Mutating an antibody Fv against a YdhG-like protein from Tetragenococcus

The target, a YdhG-like domain-containing protein: MQDLKEYIATIENDANKEKFSELIRTIQTEFPQLQLIFKWNQPIFSYKGTFIISFNKTKKHIAVSPEVAGMKKFFKKIEDCGYEQRKSTFTIKWEEPVNYSLLYEIIRFNLDEKKDYPTFWRKAKG

The starting antibody Fv: VH: QVQLVQSGAEVKKPGASVKVSCKGSGYTFTGLWLHWVRQAPGQRLEWIGEIHLETGSPKYNQKFKGRVTLTVDISASTAYMELSSLRSEDTAVYYCAREGDEDYETFALDIWGQGTLVTVSS VL: DVVMTQSPLSLPVTPGEPASISCRSSQSVVEGFFGTFLNWYLQKPGQSPQLLIYGASNRFSGVPDRFSGSGSGTDFTLKISRVEAEDVGVYYCMQMTLSPDTFGQGTKVEIK

Here is the predicted structure of the unmutated complex.
């Protein structure tokens, strides 16, 4: 958790620091079975060695990465929240409210699909 | 079999509009993105835009800003591309193409329509 | 816009010989952990494009294993290990990472 403290300290705006800290704490409280790890300079929530969801700070927003499957499954609900979407991430601007109900649904979807997953990532079949 | 079947060739005058249809058959028309791409004679493929087949939410290439409208009629399994204020440089083959289904976790155009030639001439 | 640059633009080949096509992007086409949305298409004479490779390196269903894709970041390659007569046509790379989606110029492969 020292890595989390150091990561949050790099957020320049104090309100944004508190928002990001609250986000992480709220997810940990709701899903105590998730393990928080640091890879690729960002916090990642994992379950039994599999990726569940990650959050990355930027100057303008929090980038949320639920894997491509999560983006496709929740496209409509993310759009309804007004969040900007890319192919593998969506963004919550610092001034926008965090929709925790949406985040919980995404996390539950990934936990259910990946409960017996042997690898960290979902892979496209080749 | 999954297919995308497009409307027939069109000849238009400058300033007119054209509306090209793309009808899906088999398993094509839920939860996916449909793209529109054109190819002028001897030129590279050019992306026009995409539409989400469940929500009808479109995204456009800004190059076509204000001239293109993408719509979908889910009950008819048919998508439409309308291009207005036509110019001679809009002469091209226009394709619809389906983004790969959710089983593949891909963003790739796996099924293409046969193409619709639109000719703009005075 | 991301500019996709293919090389060569014309590639005469002898049947049974290998072929290699380069595609370079003007900026990275990687987004997040899985965001390499770089695809390869073949447009045979008189036909619509058909998907060969997605995600830089994954063969689409039904595509022969003589086709392979590789690369990351800005540099990508399509290889054909042994060209067959049916492989003639124009090959396009496409990025779908950054809006607008963009294509390379095409590489015309023909039998010499």
């Amino acid at each position: 958790m020292q890595d989390l403290k150091e990561y949050i300290a790099t957020i320049e705006n104090d309100a944004n620091k508190e928002k990001f800290s609250e986000l992480i704490r709220t997810i940990q409280t709701e899903f105590p079975q998730l393990q928080l790890i640091f890879k690729w300079n960002q916090p990642i929530f994992s379950y039994k060695g599999t990726f569940i969801i990650s959050f990355n700070k930027t100057k303008k927003h929090i980038a949320v990465s639920p894997e491509v499957a999560g983006m496709k499954k929740f496209f409509k609900k993310i759009e309804d929240c007004g969040y900007e979407q890319r192919k593998s991430t969506f963004t919550i601007k610092w001034e926008e409210p965090v929709n925790y109900s949406l985040l919980y649904e995404i996390i539950r979807f990934n936990l259910d699909e990946k409960k017996d997953y042997p690898t960290f990532w979902r892979k496209a079949k080749g | 079999q999954v297919q995308l079947v497009q409307s027939g060739a069109e000849v238009k005058k400058p300033g007119a509009s054209v509306k090209v249809s793309c009808k899906g058959s088999g398993y094509t028309f839920t939860g996916l993105w449909l793209h529109w791409v054109r190819q002028a004679p001897g030129q590279r493929l050019e992306w026009i835009g995409e539409i989400h087949l469940e929500t009808g939410s479109p995204k456009y290439n800004q190059k076509f800003k204000g001239r293109v409208t993408l719509t979908v009629d889910i009950s008819a399994s048919t998508a439409y591309m309308e291009l207005s204020s036509l110019r001679s440089e809009d002469t091209a083959v226009y394709y619809c193409a389906r983004e790969g289904d959710e089983d593949y976790e891909t963003f790739a155009l796996d099924i293409w329509g046969q193409g619709t030639l639109v000719t703009v001439s005075s | 816009d991301v500019v996709m640059t293919q090389s060569p633009l014309s590639l005469p080949v002898t049947p049974g010989e290998p072929a290699s096509i380069s595609c370079r992007s003007s900026q990275s086409v990687v987004e997040g952990f899985f965001g390499t949305f770089l695809n390869w298409y073949l447009q045979k004479p008189g036909q619509s494009p058909q998907l060969l490779i997605y995600g830089a390196s994954n063969r689409f269903s039904g595509v022969p294993d003589r086709f392979s894709g590789s690369g990351s970041g800005t540099d990508f390659t399509l290889k054909i290990s042994r060209v067959e007569a049916e492989d003639v046509g124009v090959y396009y790379c496409m990025q779908m990472t950054l809006s607008p989606d963009t294509f390379g110029q095409g590489t015309k492969v023909e039998i010499k």

The site included a helical face running from Val68 through Lys72 and Phe75 to Glu79, a loop bearing Arg86, Lys87 and Ser88, and a largely nonpolar patch around Trp40, Ile44, Phe51 and Trp121. Antibody residues are marked heavy or light and numbered sequentially along each chain; unmarked residues are the target's. All structures and binding effects were computed, not measured.

The first design took the starting antibody as its parent, with tyrosine in place of heavy Glu50 and asparagine in place of heavy Lys59. Predicted binding was greatly reduced. The glutamate had formed a salt bridge with Lys87, while the lysine only grazed Gln85. The mutant could not be placed reliably on the target, so its contacts were unknown.

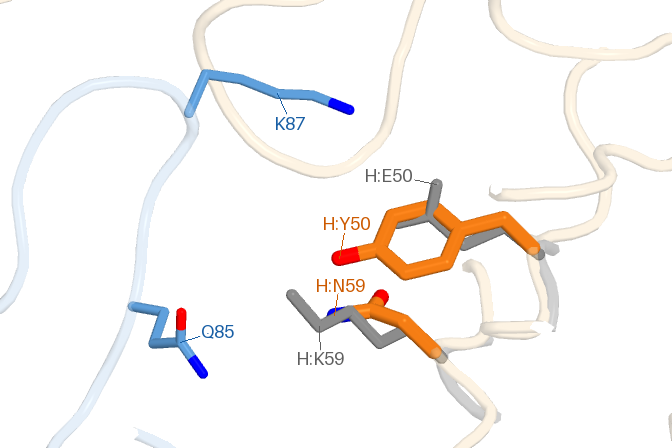
Tyrosine in place of heavy Glu50 and asparagine in place of heavy Lys59 near Gln85 and Lys87, with old side chains gray, new ones orange and target residues blue. Throughout, dashed lines are the polar contacts of just the one model drawn; the text goes by what most predictions agree on, which may be fewer bonds.

Tyrosine in place of heavy Glu50 was next paired with leucine in place of heavy His52. This too was a far poorer predicted binder, with no dependable pose. The histidine had rested against Phe75. The shared tyrosine, bulky and neutral where an acid had been, was a natural suspect, but it was never tested alone.

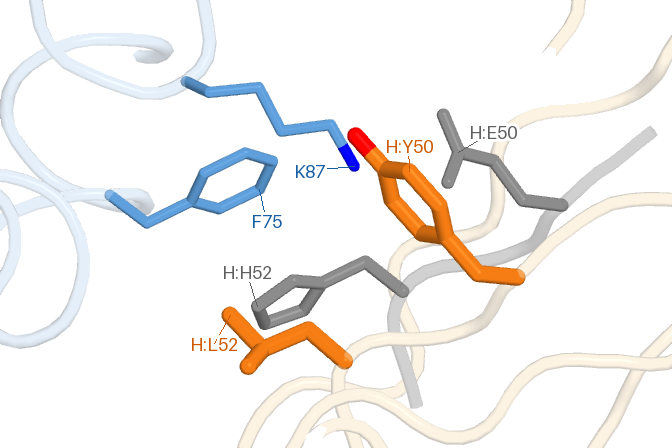
Tyrosine in place of heavy Glu50 and leucine in place of heavy His52, with Phe75 and Lys87.

Aspartate in place of heavy Gly31, with isoleucine in place of light Glu31, gave a large predicted loss. The glycine had made no lasting contact, but the glutamate had lain against Arg86 and hydrogen-bonded to Ser88 and Thr89. A hydrocarbon side chain probably suited this polar loop poorly, although no trustworthy complex emerged to show it.

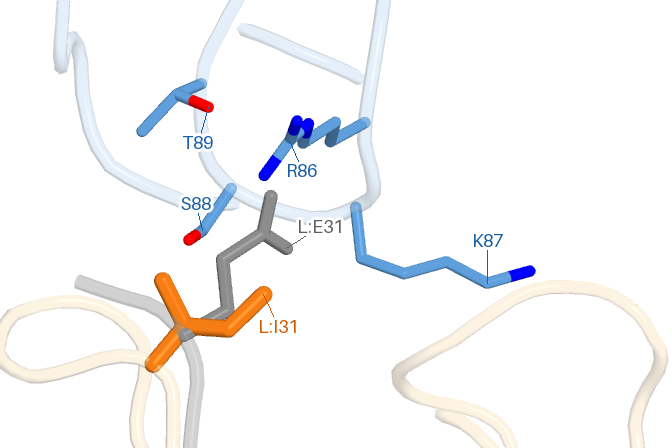
Isoleucine in place of light Glu31, laid onto the parent's pose beside Arg86, Lys87, Ser88 and Thr89.

With tyrosine in place of heavy Trp33 and glutamine in place of light Phe37, the design was far inferior by the score. The tryptophan had packed against Phe75, and the phenylalanine against Val68 and Lys87. Both replacements offered less nonpolar surface, a plausible cause, though the new binding geometry was uncertain.

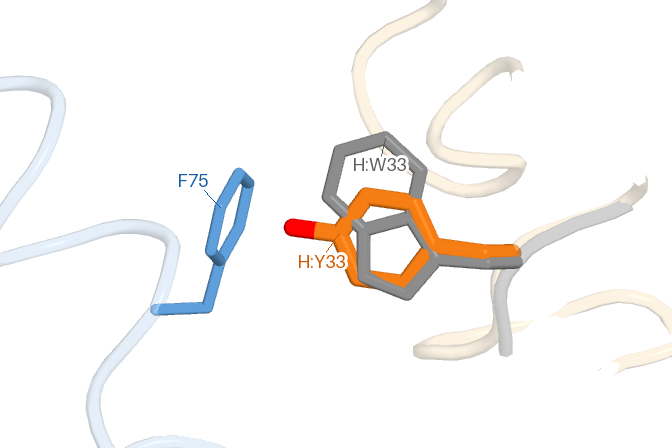
Tyrosine in place of heavy Trp33, laid onto the parent's pose beside Phe75.

Aspartate in place of heavy Glu99, together with aspartate in place of light Gly32, improved predicted binding. The shortened heavy-chain acid gave up only a marginal contact with Lys87. Light Asp32 formed a salt bridge with Arg86, where glycine had made no steady contact. That charge pair may have supplied the gain, but contacts also shifted elsewhere: heavy Trp33 reached Lys72, and heavy Glu105 hydrogen-bonded to the Ala69 backbone. This design became the parent.

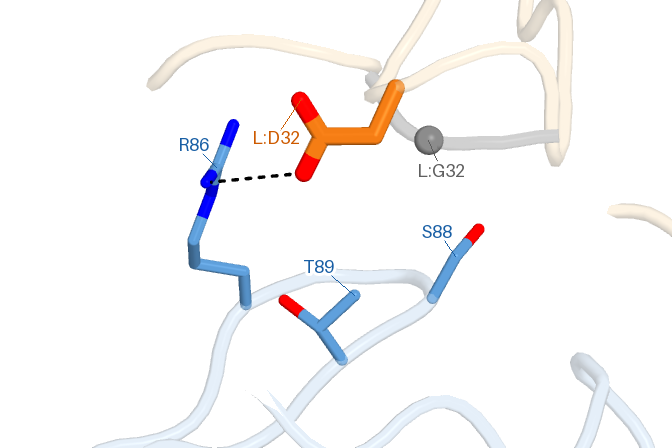
Aspartate in place of light Gly32, with Arg86, Ser88 and Thr89.

Glutamine was then put in place of both heavy Phe107 and light Met96, and predicted binding was sharply reduced. The phenylalanine had lain against Val68, Lys72 and Lys87, and the methionine's backbone had hydrogen-bonded to Lys87. Lysine's long hydrocarbon stem makes a good partner for a ring, so polar replacements may have sacrificed useful packing. No reliable pose was found.

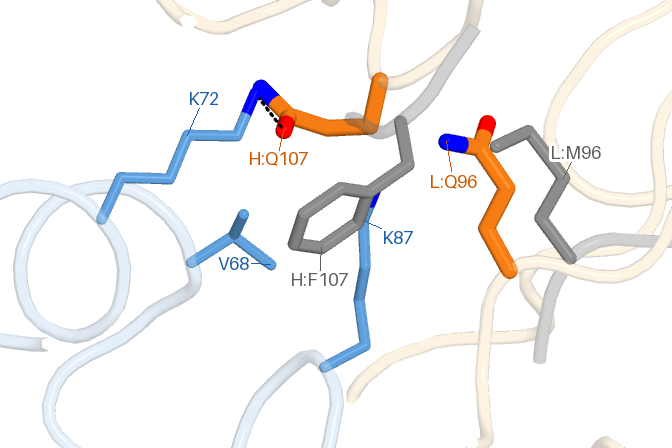
Glutamine in place of heavy Phe107 and light Met96, with Val68, Lys72 and Lys87.

Lysine in place of heavy Ser57 and methionine in place of heavy Gly100 made a better predicted binder. The serine's hydrogen bond to Glu79 gave way to packing and a salt bridge, as suited a long, positive side chain. Heavy Met100 made a backbone hydrogen bond to Lys72, where glycine had had no stable contact. Heavy Asp99 also gained a salt bridge to Lys72, while heavy Glu50 lost its bridge to Lys87, which therefore seemed dispensable here. Neither mutation could be credited alone, and both passed into the new parent.

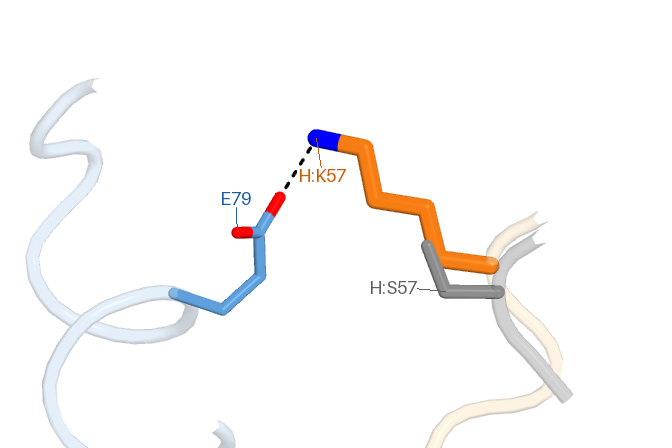
Lysine in place of heavy Ser57, with Glu79.

The next design carried tryptophan in place of heavy Asp99 and glutamine in place of heavy Glu102. The predicted loss was large. Tryptophan still touched Lys72 but could not keep the salt bridge, and glutamine lost the glutamate's packing against Ala69 and Lys72. Removing two acids from around one lysine probably spoiled the charge match.

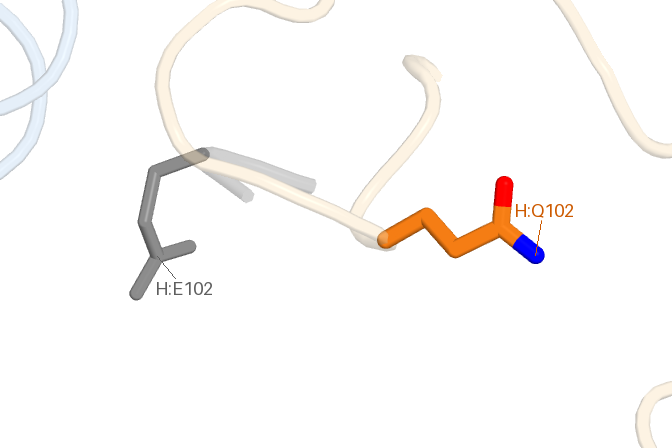
Glutamine in place of heavy Glu102, with the parent laid onto the new pose and no target residue near enough to draw.

Methionine in place of heavy Trp33, with valine in place of heavy Thr106, proved inferior by the score. Valine kept the backbone hydrogen bond to Lys72, which needed no particular side chain. Methionine reached only Phe75, whereas the broad indole had also covered Lys72, and the heavy Asp99 salt bridge disappeared. A looser hold on Lys72 was a likely explanation.

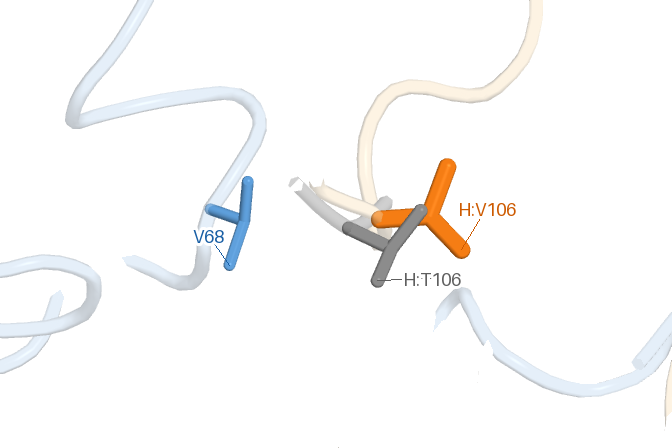
Valine in place of heavy Thr106, with Val68.

Arginine in place of heavy Asp99 and serine in place of light Phe34 greatly reduced predicted binding. Arginine traded the Lys72 salt bridge for a positive charge near Lys87, presumably repulsive, and heavy Met100, Thr106 and Phe107 all lost contacts with Lys72. Serine hydrogen-bonded to Ser88 but gave up the ring's packing against Phe51, Ser65, Ser88 and Trp121. Either change could have been costly.

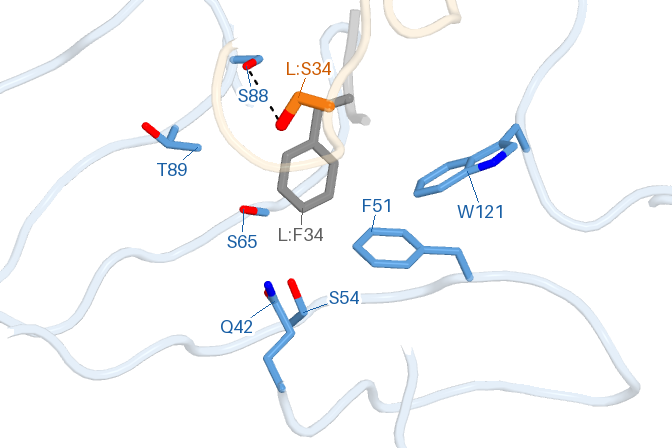
Serine in place of light Phe34, with surroundings including Phe51, Ser65, Ser88 and Trp121.

Isoleucine in place of light Gly35 brought a predicted gain. The glycine had had no persistent contact, and isoleucine merely brushed Ser88. Nearby, light Phe33 gained packing against Ile44 and Phe51, while light Phe34 left Phe51, Ser65 and Trp121. Direct contact did not explain the gain; a branched residue replacing flexible glycine may have reshaped the loop. The mutation was carried forward in the parent.

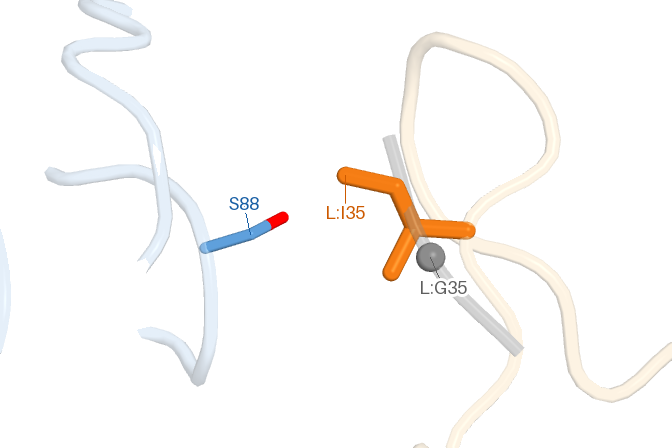
Isoleucine in place of light Gly35, with Ser88.

Glutamate in place of heavy Asp103 and serine in place of light Met96 left predicted binding essentially unchanged. The aspartate had skimmed the target's C-terminal tail, and glutamate made a backbone-to-backbone hydrogen bond there with Gly126. Serine preserved the backbone bond to Lys87, suggesting that the methionine side chain mattered little. The parent was retained.

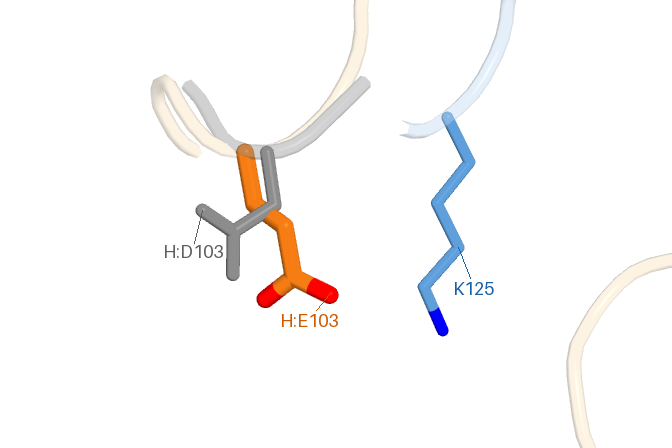
Glutamate in place of heavy Asp103, with Lys125.

A design with tyrosine in place of light Phe33 and isoleucine in place of light Phe37 was a much poorer predicted binder. Tyrosine hydrogen-bonded to Ser54 and touched Ser65, keeping Gln42 and Trp121 but losing Trp40, Ile44 and Phe51. Isoleucine kept Lys87 but missed Val68. The new polar bond apparently did not repay the nonpolar packing lost across the two positions.

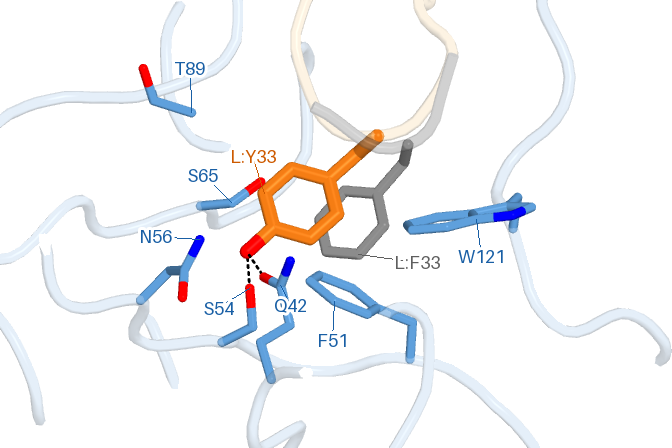
Tyrosine in place of light Phe33, with surroundings including Gln42, Phe51, Ser54, Ser65 and Trp121.

With methionine in place of heavy His52 and lysine in place of heavy Asp103, predicted binding was reduced. Methionine lay against Phe75 as histidine had, and lysine, like aspartate, only grazed the tail, so the contacts offered no clear explanation. Reversing a charge near Lys123 and Lys125 may have been unfavorable.

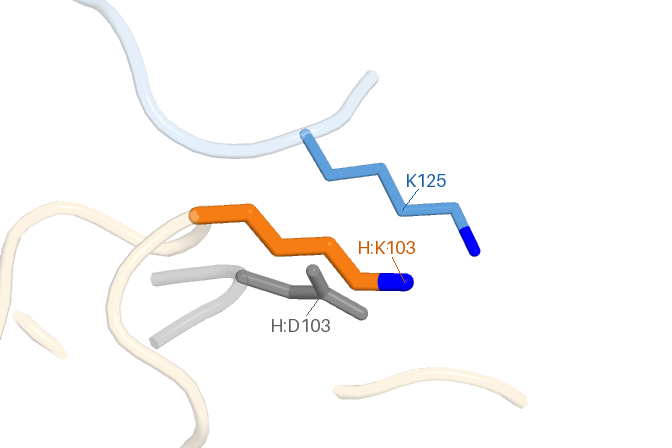
Lysine in place of heavy Asp103, with Lys125.

Glycine in place of heavy Glu105, with tyrosine in place of light Phe37, caused a large predicted loss. Despite the like charge of Glu67, the glutamate had packed against Glu67, Val68 and Arg122 and hydrogen-bonded to the backbone of Val68 and Ala69. Glycine scarcely reached that surface. Tyrosine kept Val68 but lost Lys87, and light Glu31 lost its bonds to the Lys87 and Ser88 backbone. Both mutations may have contributed.

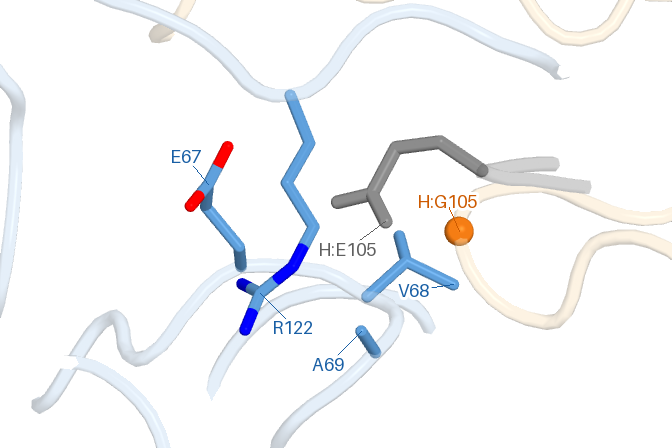
Glycine in place of heavy Glu105, with Glu67, Val68, Ala69 and Arg122.

The best design was thus the parent carrying heavy Lys57, Asp99 and Met100 with light Asp32 and Ile35, a far better predicted binder than the start. Its interface was modelled with confidence, although the salt bridges seen earlier for heavy Asp99 and light Asp32 were not among its main contacts, and Arg86 paired with light Glu31.

Its sequence: VH: QVQLVQSGAEVKKPGASVKVSCKGSGYTFTGLWLHWVRQAPGQRLEWIGEIHLETGKPKYNQKFKGRVTLTVDISASTAYMELSSLRSEDTAVYYCARDMDEDYETFALDIWGQGTLVTVSS VL: DVVMTQSPLSLPVTPGEPASISCRSSQSVVEDFFITFLNWYLQKPGQSPQLLIYGASNRFSGVPDRFSGSGSGTDFTLKISRVEAEDVGVYYCMQMTLSPDTFGQGTKVEIK

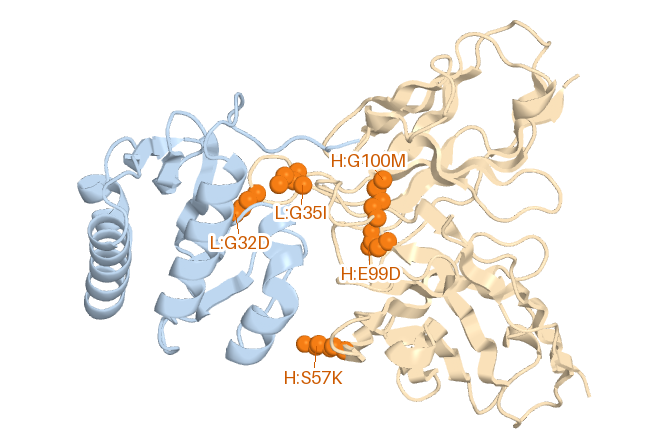
The whole final complex, with the target pale blue, the antibody pale orange and side chains that differ from the start as orange spheres.

For this target, the predictions favored aromatic packing surrounded by complementary charge. The rings were heavy Trp33 against Lys72 and Phe75, heavy Phe107 and light Phe37 against Val68 and Lys87, and light Phe33 in the nonpolar patch. Around them, the preferred designs had a lysine at heavy 57 for Glu79, acids at light 31 and 32 near Arg86, acids at heavy 99 and 102 near Lys72, and a glutamate at heavy 105 to bond with the target's backbone. Backbone hydrogen bonds from the third heavy-chain binding loop also held Lys72, and isoleucine was preferred to glycine at light 35.

The predictions argued against shrinking those rings or making them more polar, against tyrosine at heavy 50, and against positive charge at heavy 99 or 103, near the target's lysines. Only the mutation at light 35 was tested alone, so the other preferences remained inferences from paired changes.